# Shaping an antibody against the helical face of ClpS

The antibody Fv in this post covers a mostly helical surface of ClpS, the ATP-dependent Clp protease adapter protein from Legionella pneumophila. The patch runs from hydrophobic side chains edged by acids, past a phenylalanine among glutamines, to lysines on nearby strands. Every structure and outcome described here is a computational prediction, with nothing measured.

Target sequence: MSRQNLEEIIQTGIADTELSTEISTAIKRPRKYKVLLLNDDYTPMDFVVEVLKHFFHLNEEVAIQVMLQVHFQGKGVCGVFTRDIAETKVALVNEYARMNQHPLLSSMEPE

Starting antibody: VH: EVQLVQSGAEVKKPGASVKVSCKASGYTFTDHVMHWVRQAPGQGLEWIGYIDPSDGEATYARKFQGRVTMTADTSTSTVYMELSSLRSEDTAVYYCARESVYQIIVLHYWGQGTLVTVSS VL: DVQVTQSPSSLSASVGDRVTITCRSSQSLRIYRDINALSWYLHKPGKAPQLLIYEASKRASGVPDRFSGSGSGTDFTLTISSLQPEDFATYYCQQGQKNTYTFGQGTKVEIK

Co-folded model of the target and the binder:
């Protein structure tokens, strides 16, 4: 099941930040955001894989899986984060892509 | 447990329309694209198209463009496929199938099928 | 439009036989490195299709290891190493490149 593989990715990321999540929940149930990559016809697939590994700490196999989801479905979820972290990830990815002259676009949406 | 439950068999006359439903359960409905595939008697599987329930956007195979409409109702977790201007060759079992992404898109979960018979 | 063609259209075999089915694509199905967008399905009358193989060669969860897939680019093979009574069915290859999905015409495996 492809969504179960994606849920495993999300759960792994959530597990890596479990303490931060529990602290945020105790304060005011902070809203979580999905960080996405959006498909385009120009950004090399290898660059997308490197972005996923570097900025979202996905292992290579999982990064390839998310990159192919972006390719086939037009978008892919890179992780789920609190608002401040999600905004930072989006900004860093977009800046990195432009520095490397690629149109790759990251965005975020509420979970 | 993922389940896709389809509406019952239909008998239609040429020129009519049919609307088949597929109710999903066991997963977050808006997280996965839903495909429709049919099999006419004595024929192979034929892909019709898919719909993304998160935004309602659909893509149709060229053969069906202009005759098929897919919609999703997130309040009931149900996808619909409507096929218009029916012909006798549209007689088939119609399946909904939820896509899964391993590293490519595959159709891992299928509904039980809905027989649509078009006869004069 | 990507077309896939299976061979043979049908075959007769006995329990225990080795069965080989081929699928040829009109365009390369290699999408990234060694990943090919080719899947195999089993279909019995009155039942929903069942995924067997994805990425040309990977078995789906719960699929017995007598089923294997091979090939790349335009030529692919499904092999059943020792046919079992439950394996008499129609088999389909399916390509999923570039938001279009095309099934082969099917290969019916019948009891001899």

Numbering is sequential along each chain. Antibody residues carry VH or VL, and unprefixed residues belong to ClpS. Each step mutates the parent sequence, the best design so far, and is compared with it.

At the start, VL Y32 lies against M45, D46, I64 and M67, and VL R33 forms salt bridges with D46 and E60. VL I31, VH I104 and VH I105 gather around F72.

## The VH loops and their VL neighbours

Step 1, VH S100->E, leaves the score about level. The serine in CDR-H3 has no stable partner, while the glutamate makes a backbone hydrogen bond to Q73 in a shifted pose. Such a bond needs no particular side chain, and the parent sequence stays.

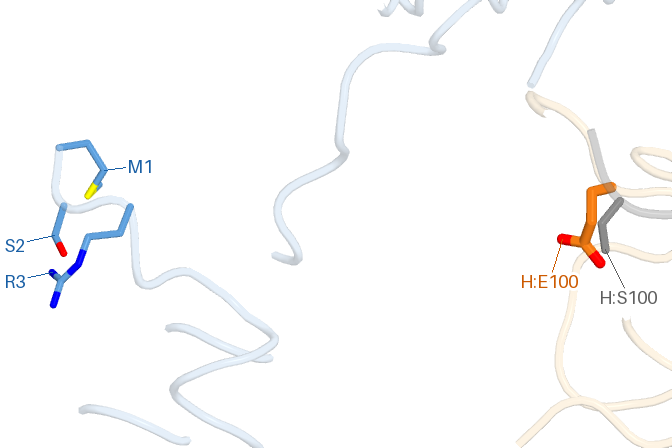
VH S100->E, with the old side chain gray, the new one orange, and target M1, S2 and R3 blue. The close-ups each come from a single predicted structure, whose polar contacts are dashed; the text goes by what most predictions agree on, which may be fewer bonds.

Step 2 tries VH Y109->L and also ties. The pose moves, but neither residue holds on to ClpS, which may explain the indifference.

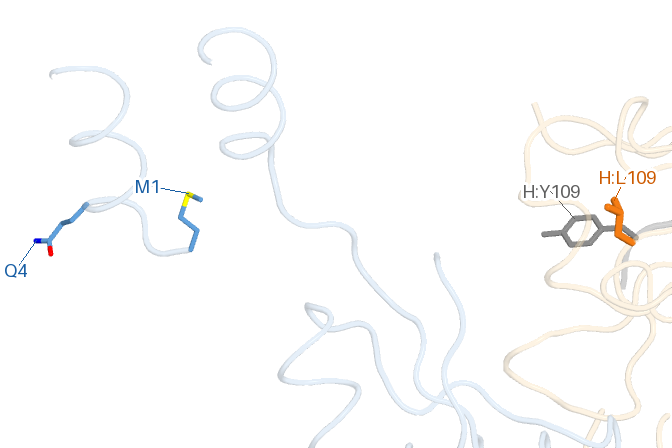
VH Y109->L with target M1 and Q4.

Pairing VH D31->W with VL Q97->L in step 3 makes little difference to the score. The tryptophan covers K34, V77 and V80, where aspartate only grazes K34, and VL position 97 stays at the fringe of F72. The hydrogen bond from VH E99 to Q73 disappears, perhaps offsetting the added packing.

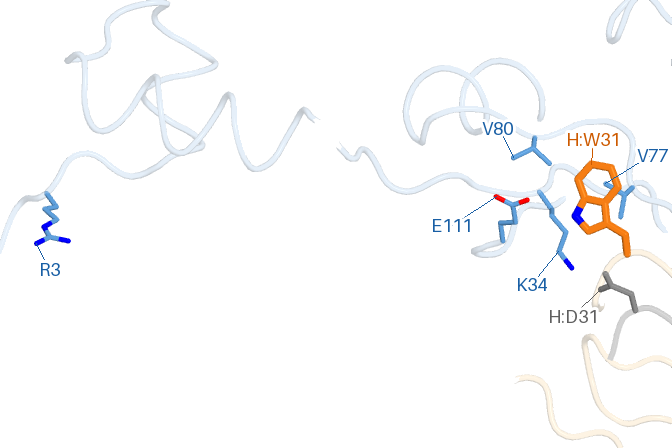
VH D31->W with target K34, V77 and V80.

## CDR-L1 and CDR-H3

Step 4 combines VH E99->T and VL Y32->R, and is far inferior by the score. In the parent sequence, the glutamate hydrogen-bonds to Q73 and the tyrosine to D46. The mutant cannot be placed reliably, so its contacts are unknown. A charge may suit the tyrosine's hydrophobic surroundings poorly, but either mutation could be responsible.

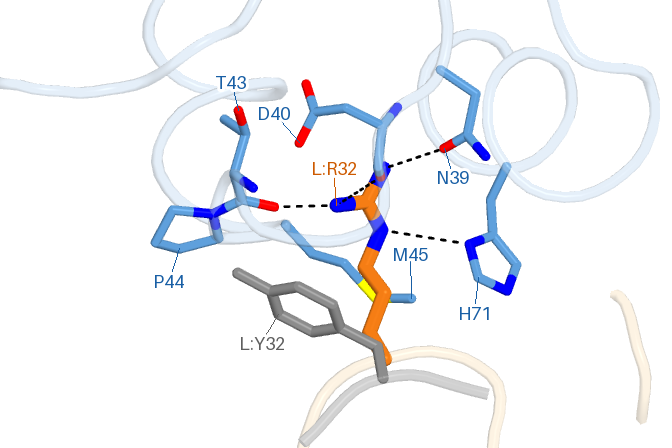
VL Y32->R, with the old binder overlaid on the new pose, and target T43, P44, M45 and H71.

VH V101->N with VL Y32->I, step 5, scores as inferior. The asparagine gives up valine's packing on Q69. The isoleucine still reaches M45, D46 and M67, but misses I64 and has no hydroxyl to offer D46. Both losses plausibly matter.

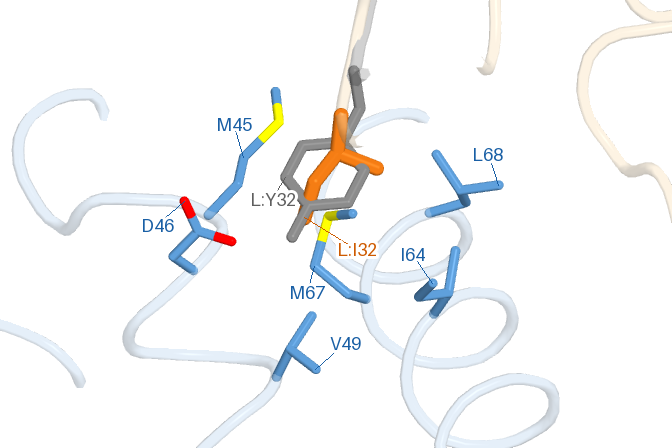
VL Y32->I with target M45, D46, I64 and M67.

## The VH periphery

In step 6, VH Y109->M is on a par with the parent sequence. Methionine, like tyrosine and leucine, finds no lasting contact here. Salt bridges to K75 and D41 appear elsewhere as the pose shifts, without evident benefit.

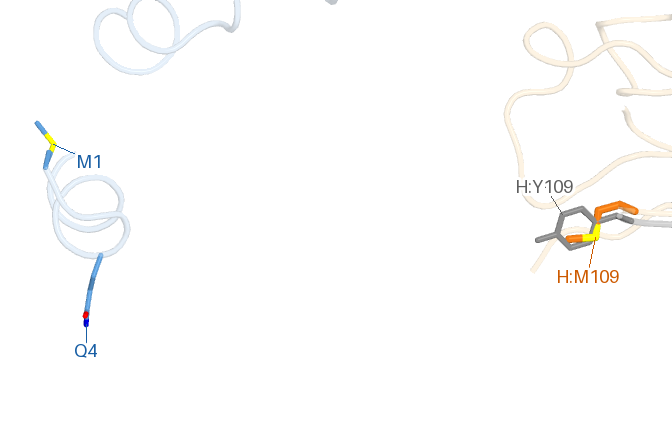
VH Y109->M with target M1 and Q4.

The score hardly moves for VH H32->E in step 7. Glutamate brushes Q73 where histidine has no regular partner, while VH E99 loses its bond to that glutamine. The starting antibody remains the parent sequence.

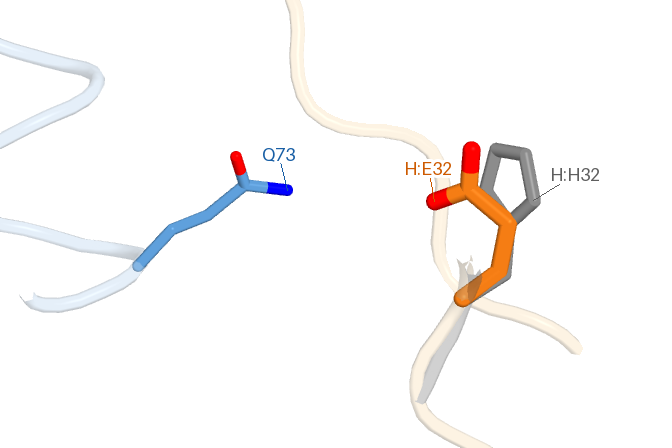
VH H32->E, with the old binder overlaid on the new pose, and target Q73.

## Around F72 and K75

Step 8, VL G96->A, is superior by the score and becomes the parent sequence. Glycine in CDR-L3 scarcely reaches F72, whereas alanine's methyl group rests against it. The pose adjusts: VH V33 meets Q73, VH Y50 bonds to the F72 backbone and VH D52 pairs with K75, although VL I35 leaves L68. The gain may owe as much to this repositioning as to the methyl.

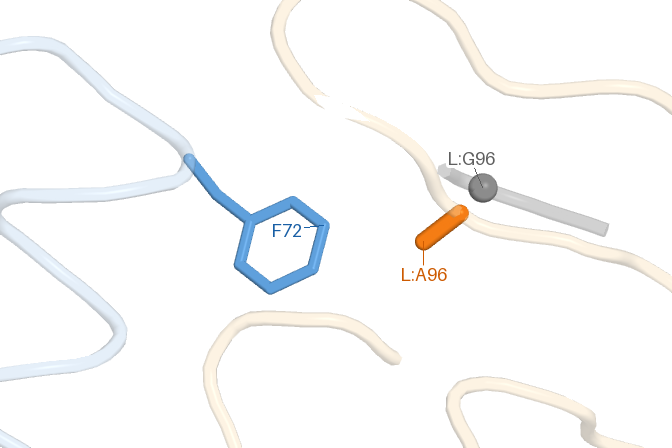
VL G96->A with target F72.

Step 9 brings VH D55->W and VH E99->Q, for a comparable score, and neither is kept. Tryptophan trades a salt bridge with K75 for packing, and glutamine turns a faint touch on Q73 into a hydrogen bond. VH Y50 and VL A96 lose their hold on F72, so gains and losses may cancel.

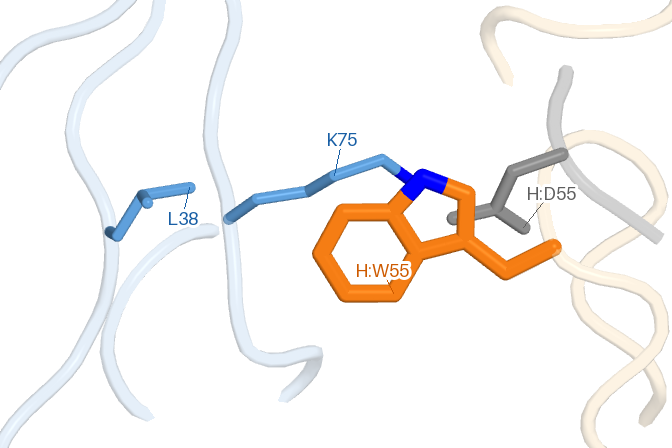
VH D55->W with target L38 and K75.

With VH Q103->L and VL I31->W, step 10 proves greatly inferior by the score. Leucine contacts R3 instead of skimming Q65, and tryptophan lies on H71 and F72 instead of L68 and F72. Other VH residues engage the target's N-terminal stretch while VH I104 leaves L68. The large ring may crowd the site, though its effect is not isolated.

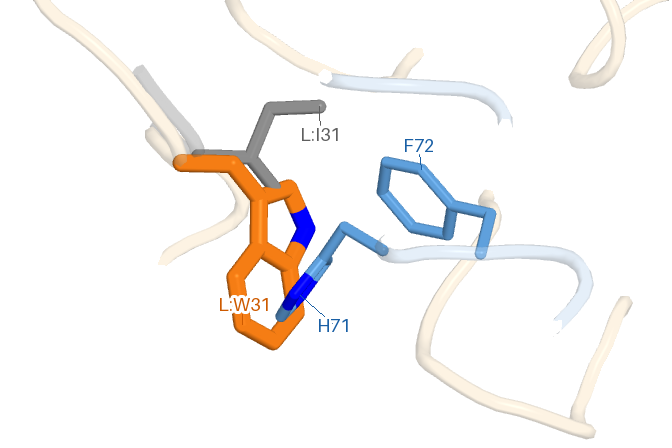
VL I31->W, with the old binder overlaid on the new pose, and target H71 and F72.

Step 11 introduces VH Q103->S and VH I105->L, a superior pair by the score, and both carry forward. Serine remains marginal at Q65, and leucine sits on F72 as isoleucine does. VL N99 now packs against F72 and hydrogen-bonds to its backbone, while VL A96 loses its packing there. The differently branched leucine may help this rearrangement, but the serine could contribute too.

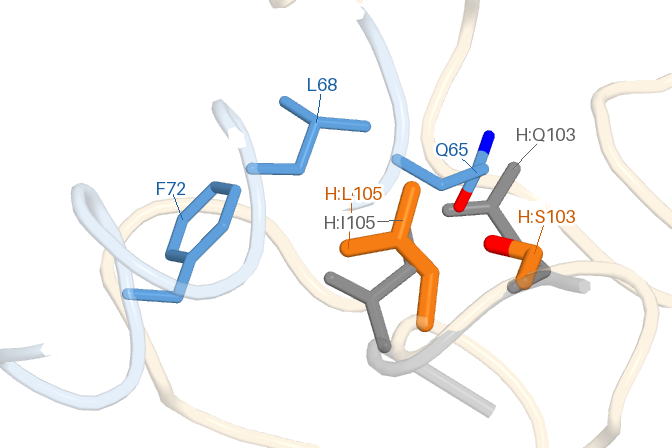
VH I105->L and VH Q103->S with target Q65, L68 and F72.

VH V33->F plus VH S103->G gives an inferior score in step 12. Phenylalanine keeps valine's contact with Q73, and glycine is as peripheral as serine, so the local contacts explain little. Elsewhere, some contacts form, but VH Y50 loses its bond to F72 and VH D55 its salt bridge to K75.

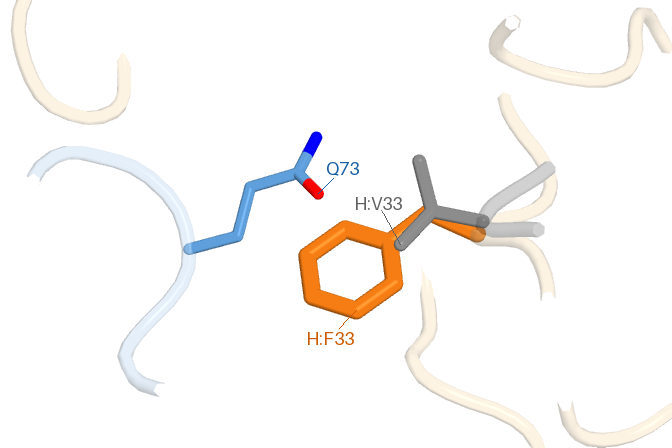
VH V33->F with target Q73.

Step 13, VL I31->V, is slightly superior by the score and joins the parent sequence. The shorter side chain keeps F72 and releases L68, and the VH Y50 bond to F72 also goes. These losses do not explain the small gain.

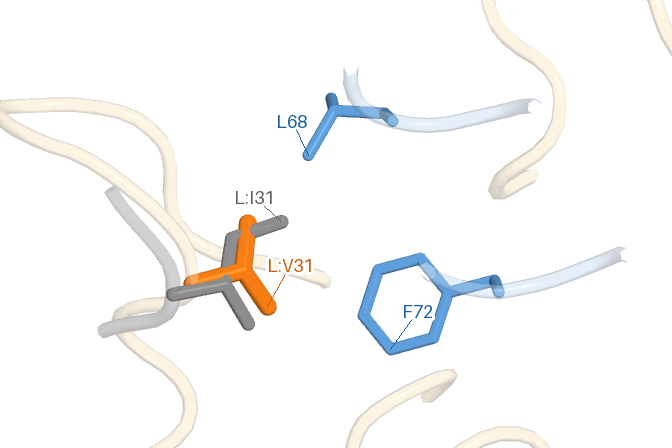
VL I31->V with target L68 and F72.

## CDR-H3 along the helix from Q65 to Q73

Step 14 makes VH Y102->N and VH I104->S, and the result is inferior by the score. VH position 102 only skims Q65 either way. The isoleucine, however, spans L68, Q69, F72 and Q73, while serine keeps Q69 and makes a backbone hydrogen bond to Q73. VL N99 also lets go of F72, suggesting a cost to loosening this hydrophobic cluster.

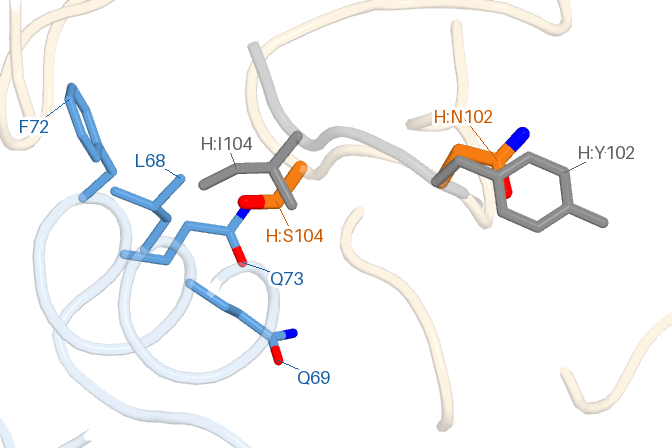
VH I104->S and VH Y102->N with target L68, Q69, F72 and Q73.

VH E99->S and VH Y102->P come out about even in step 15 and are not adopted. Serine drops the hydrogen bond to Q73, which seems dispensable, and proline stays at the edge of Q65. VH I104 exchanges its packing on F72 and Q73 for a backbone bond to Q65, while VL N99 holds on.

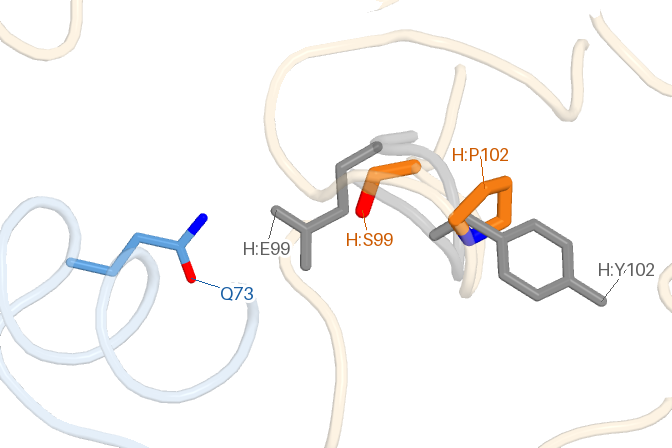
VH E99->S and VH Y102->P with target Q73.

By the score, VH I104->P in step 16 is far inferior. Proline retains L68 and Q69 but loses F72 and Q73. VL N99 detaches from F72, and VL E55 loses its hydrogen bond to Q65. Proline's constrained backbone may reshape the loop enough to disturb both chains.

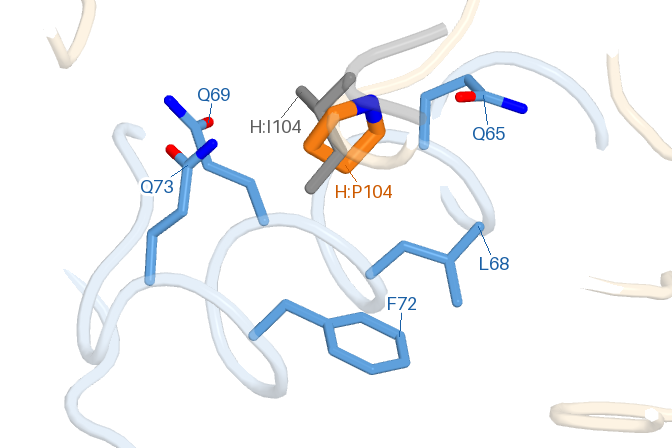
VH I104->P with target Q65, L68, Q69, F72 and Q73.

Step 17, VH I104->V, scores as inferior too. Valine keeps L68 and Q69 and adds a backbone bond to Q65, yet falls short of F72 and Q73. VL N99 again comes away from F72. Being hydrophobic appears insufficient here without isoleucine's reach.

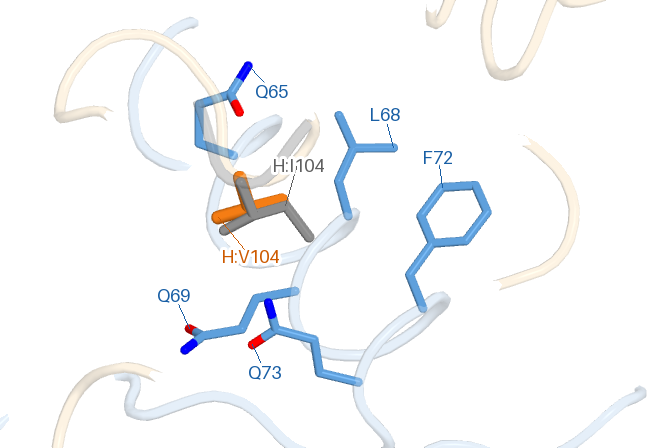
VH I104->V with target Q65, L68, Q69, F72 and Q73.

Combining VH E99->S with VH I104->P in step 18 yields an inferior score. Serine only brushes Q73, while proline lies on L68 and Q69 with a backbone bond to Q73. That bond may soften the penalty seen with proline alone, but neither proline nor VL N99 holds F72.

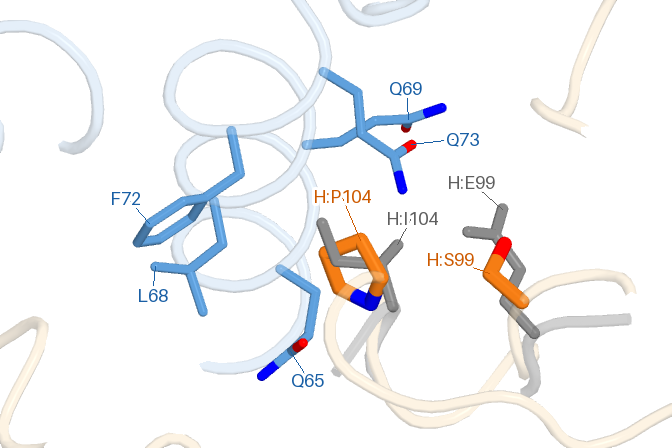
VH I104->P and VH E99->S with target Q65, L68, Q69, F72 and Q73.

## The whole interface

The best design comes from step 13 and carries VH Q103->S, VH I105->L, VL I31->V and VL G96->A. It is far superior to the start by the score, and its interface is predicted with confidence.

Final antibody: VH: EVQLVQSGAEVKKPGASVKVSCKASGYTFTDHVMHWVRQAPGQGLEWIGYIDPSDGEATYARKFQGRVTMTADTSTSTVYMELSSLRSEDTAVYYCARESVYSILVLHYWGQGTLVTVSS VL: DVQVTQSPSSLSASVGDRVTITCRSSQSLRVYRDINALSWYLHKPGKAPQLLIYEASKRASGVPDRFSGSGSGTDFTLTISSLQPEDFATYYCQQAQKNTYTFGQGTKVEIK

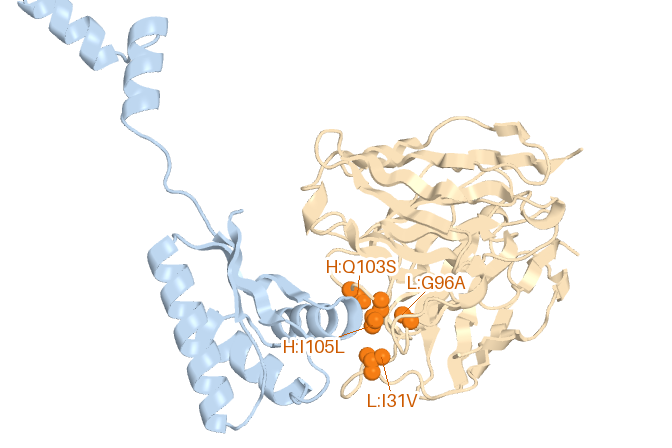
The final complex, with ClpS pale blue, the antibody pale orange and side chains that differ from the start as orange spheres.

The predictions favor a binder that surrounds F72 with moderately sized aliphatic side chains: VH I104, VH L105 and VL V31, with alanine at VL position 96. They also favor keeping VL N99 against F72 and bonded to its backbone, an arrangement lost with every replacement of VH I104.

At the M45, I64 and M67 patch, the favored residue is VL Y32, offering a ring for packing and a hydroxyl for D46. Complementary charges line the modelled rim, with VL R33 facing D46 and E60, VH D31 facing K34 and VH D55 facing K75, though no step tests them alone.

The predictions argue against shortening VH I104 or making it proline. From paired mutations, and so less certainly, they also discourage replacing VL Y32 or putting large aromatics at VL position 31 and VH position 33. Extra contacts at the periphery bring little predicted benefit by themselves.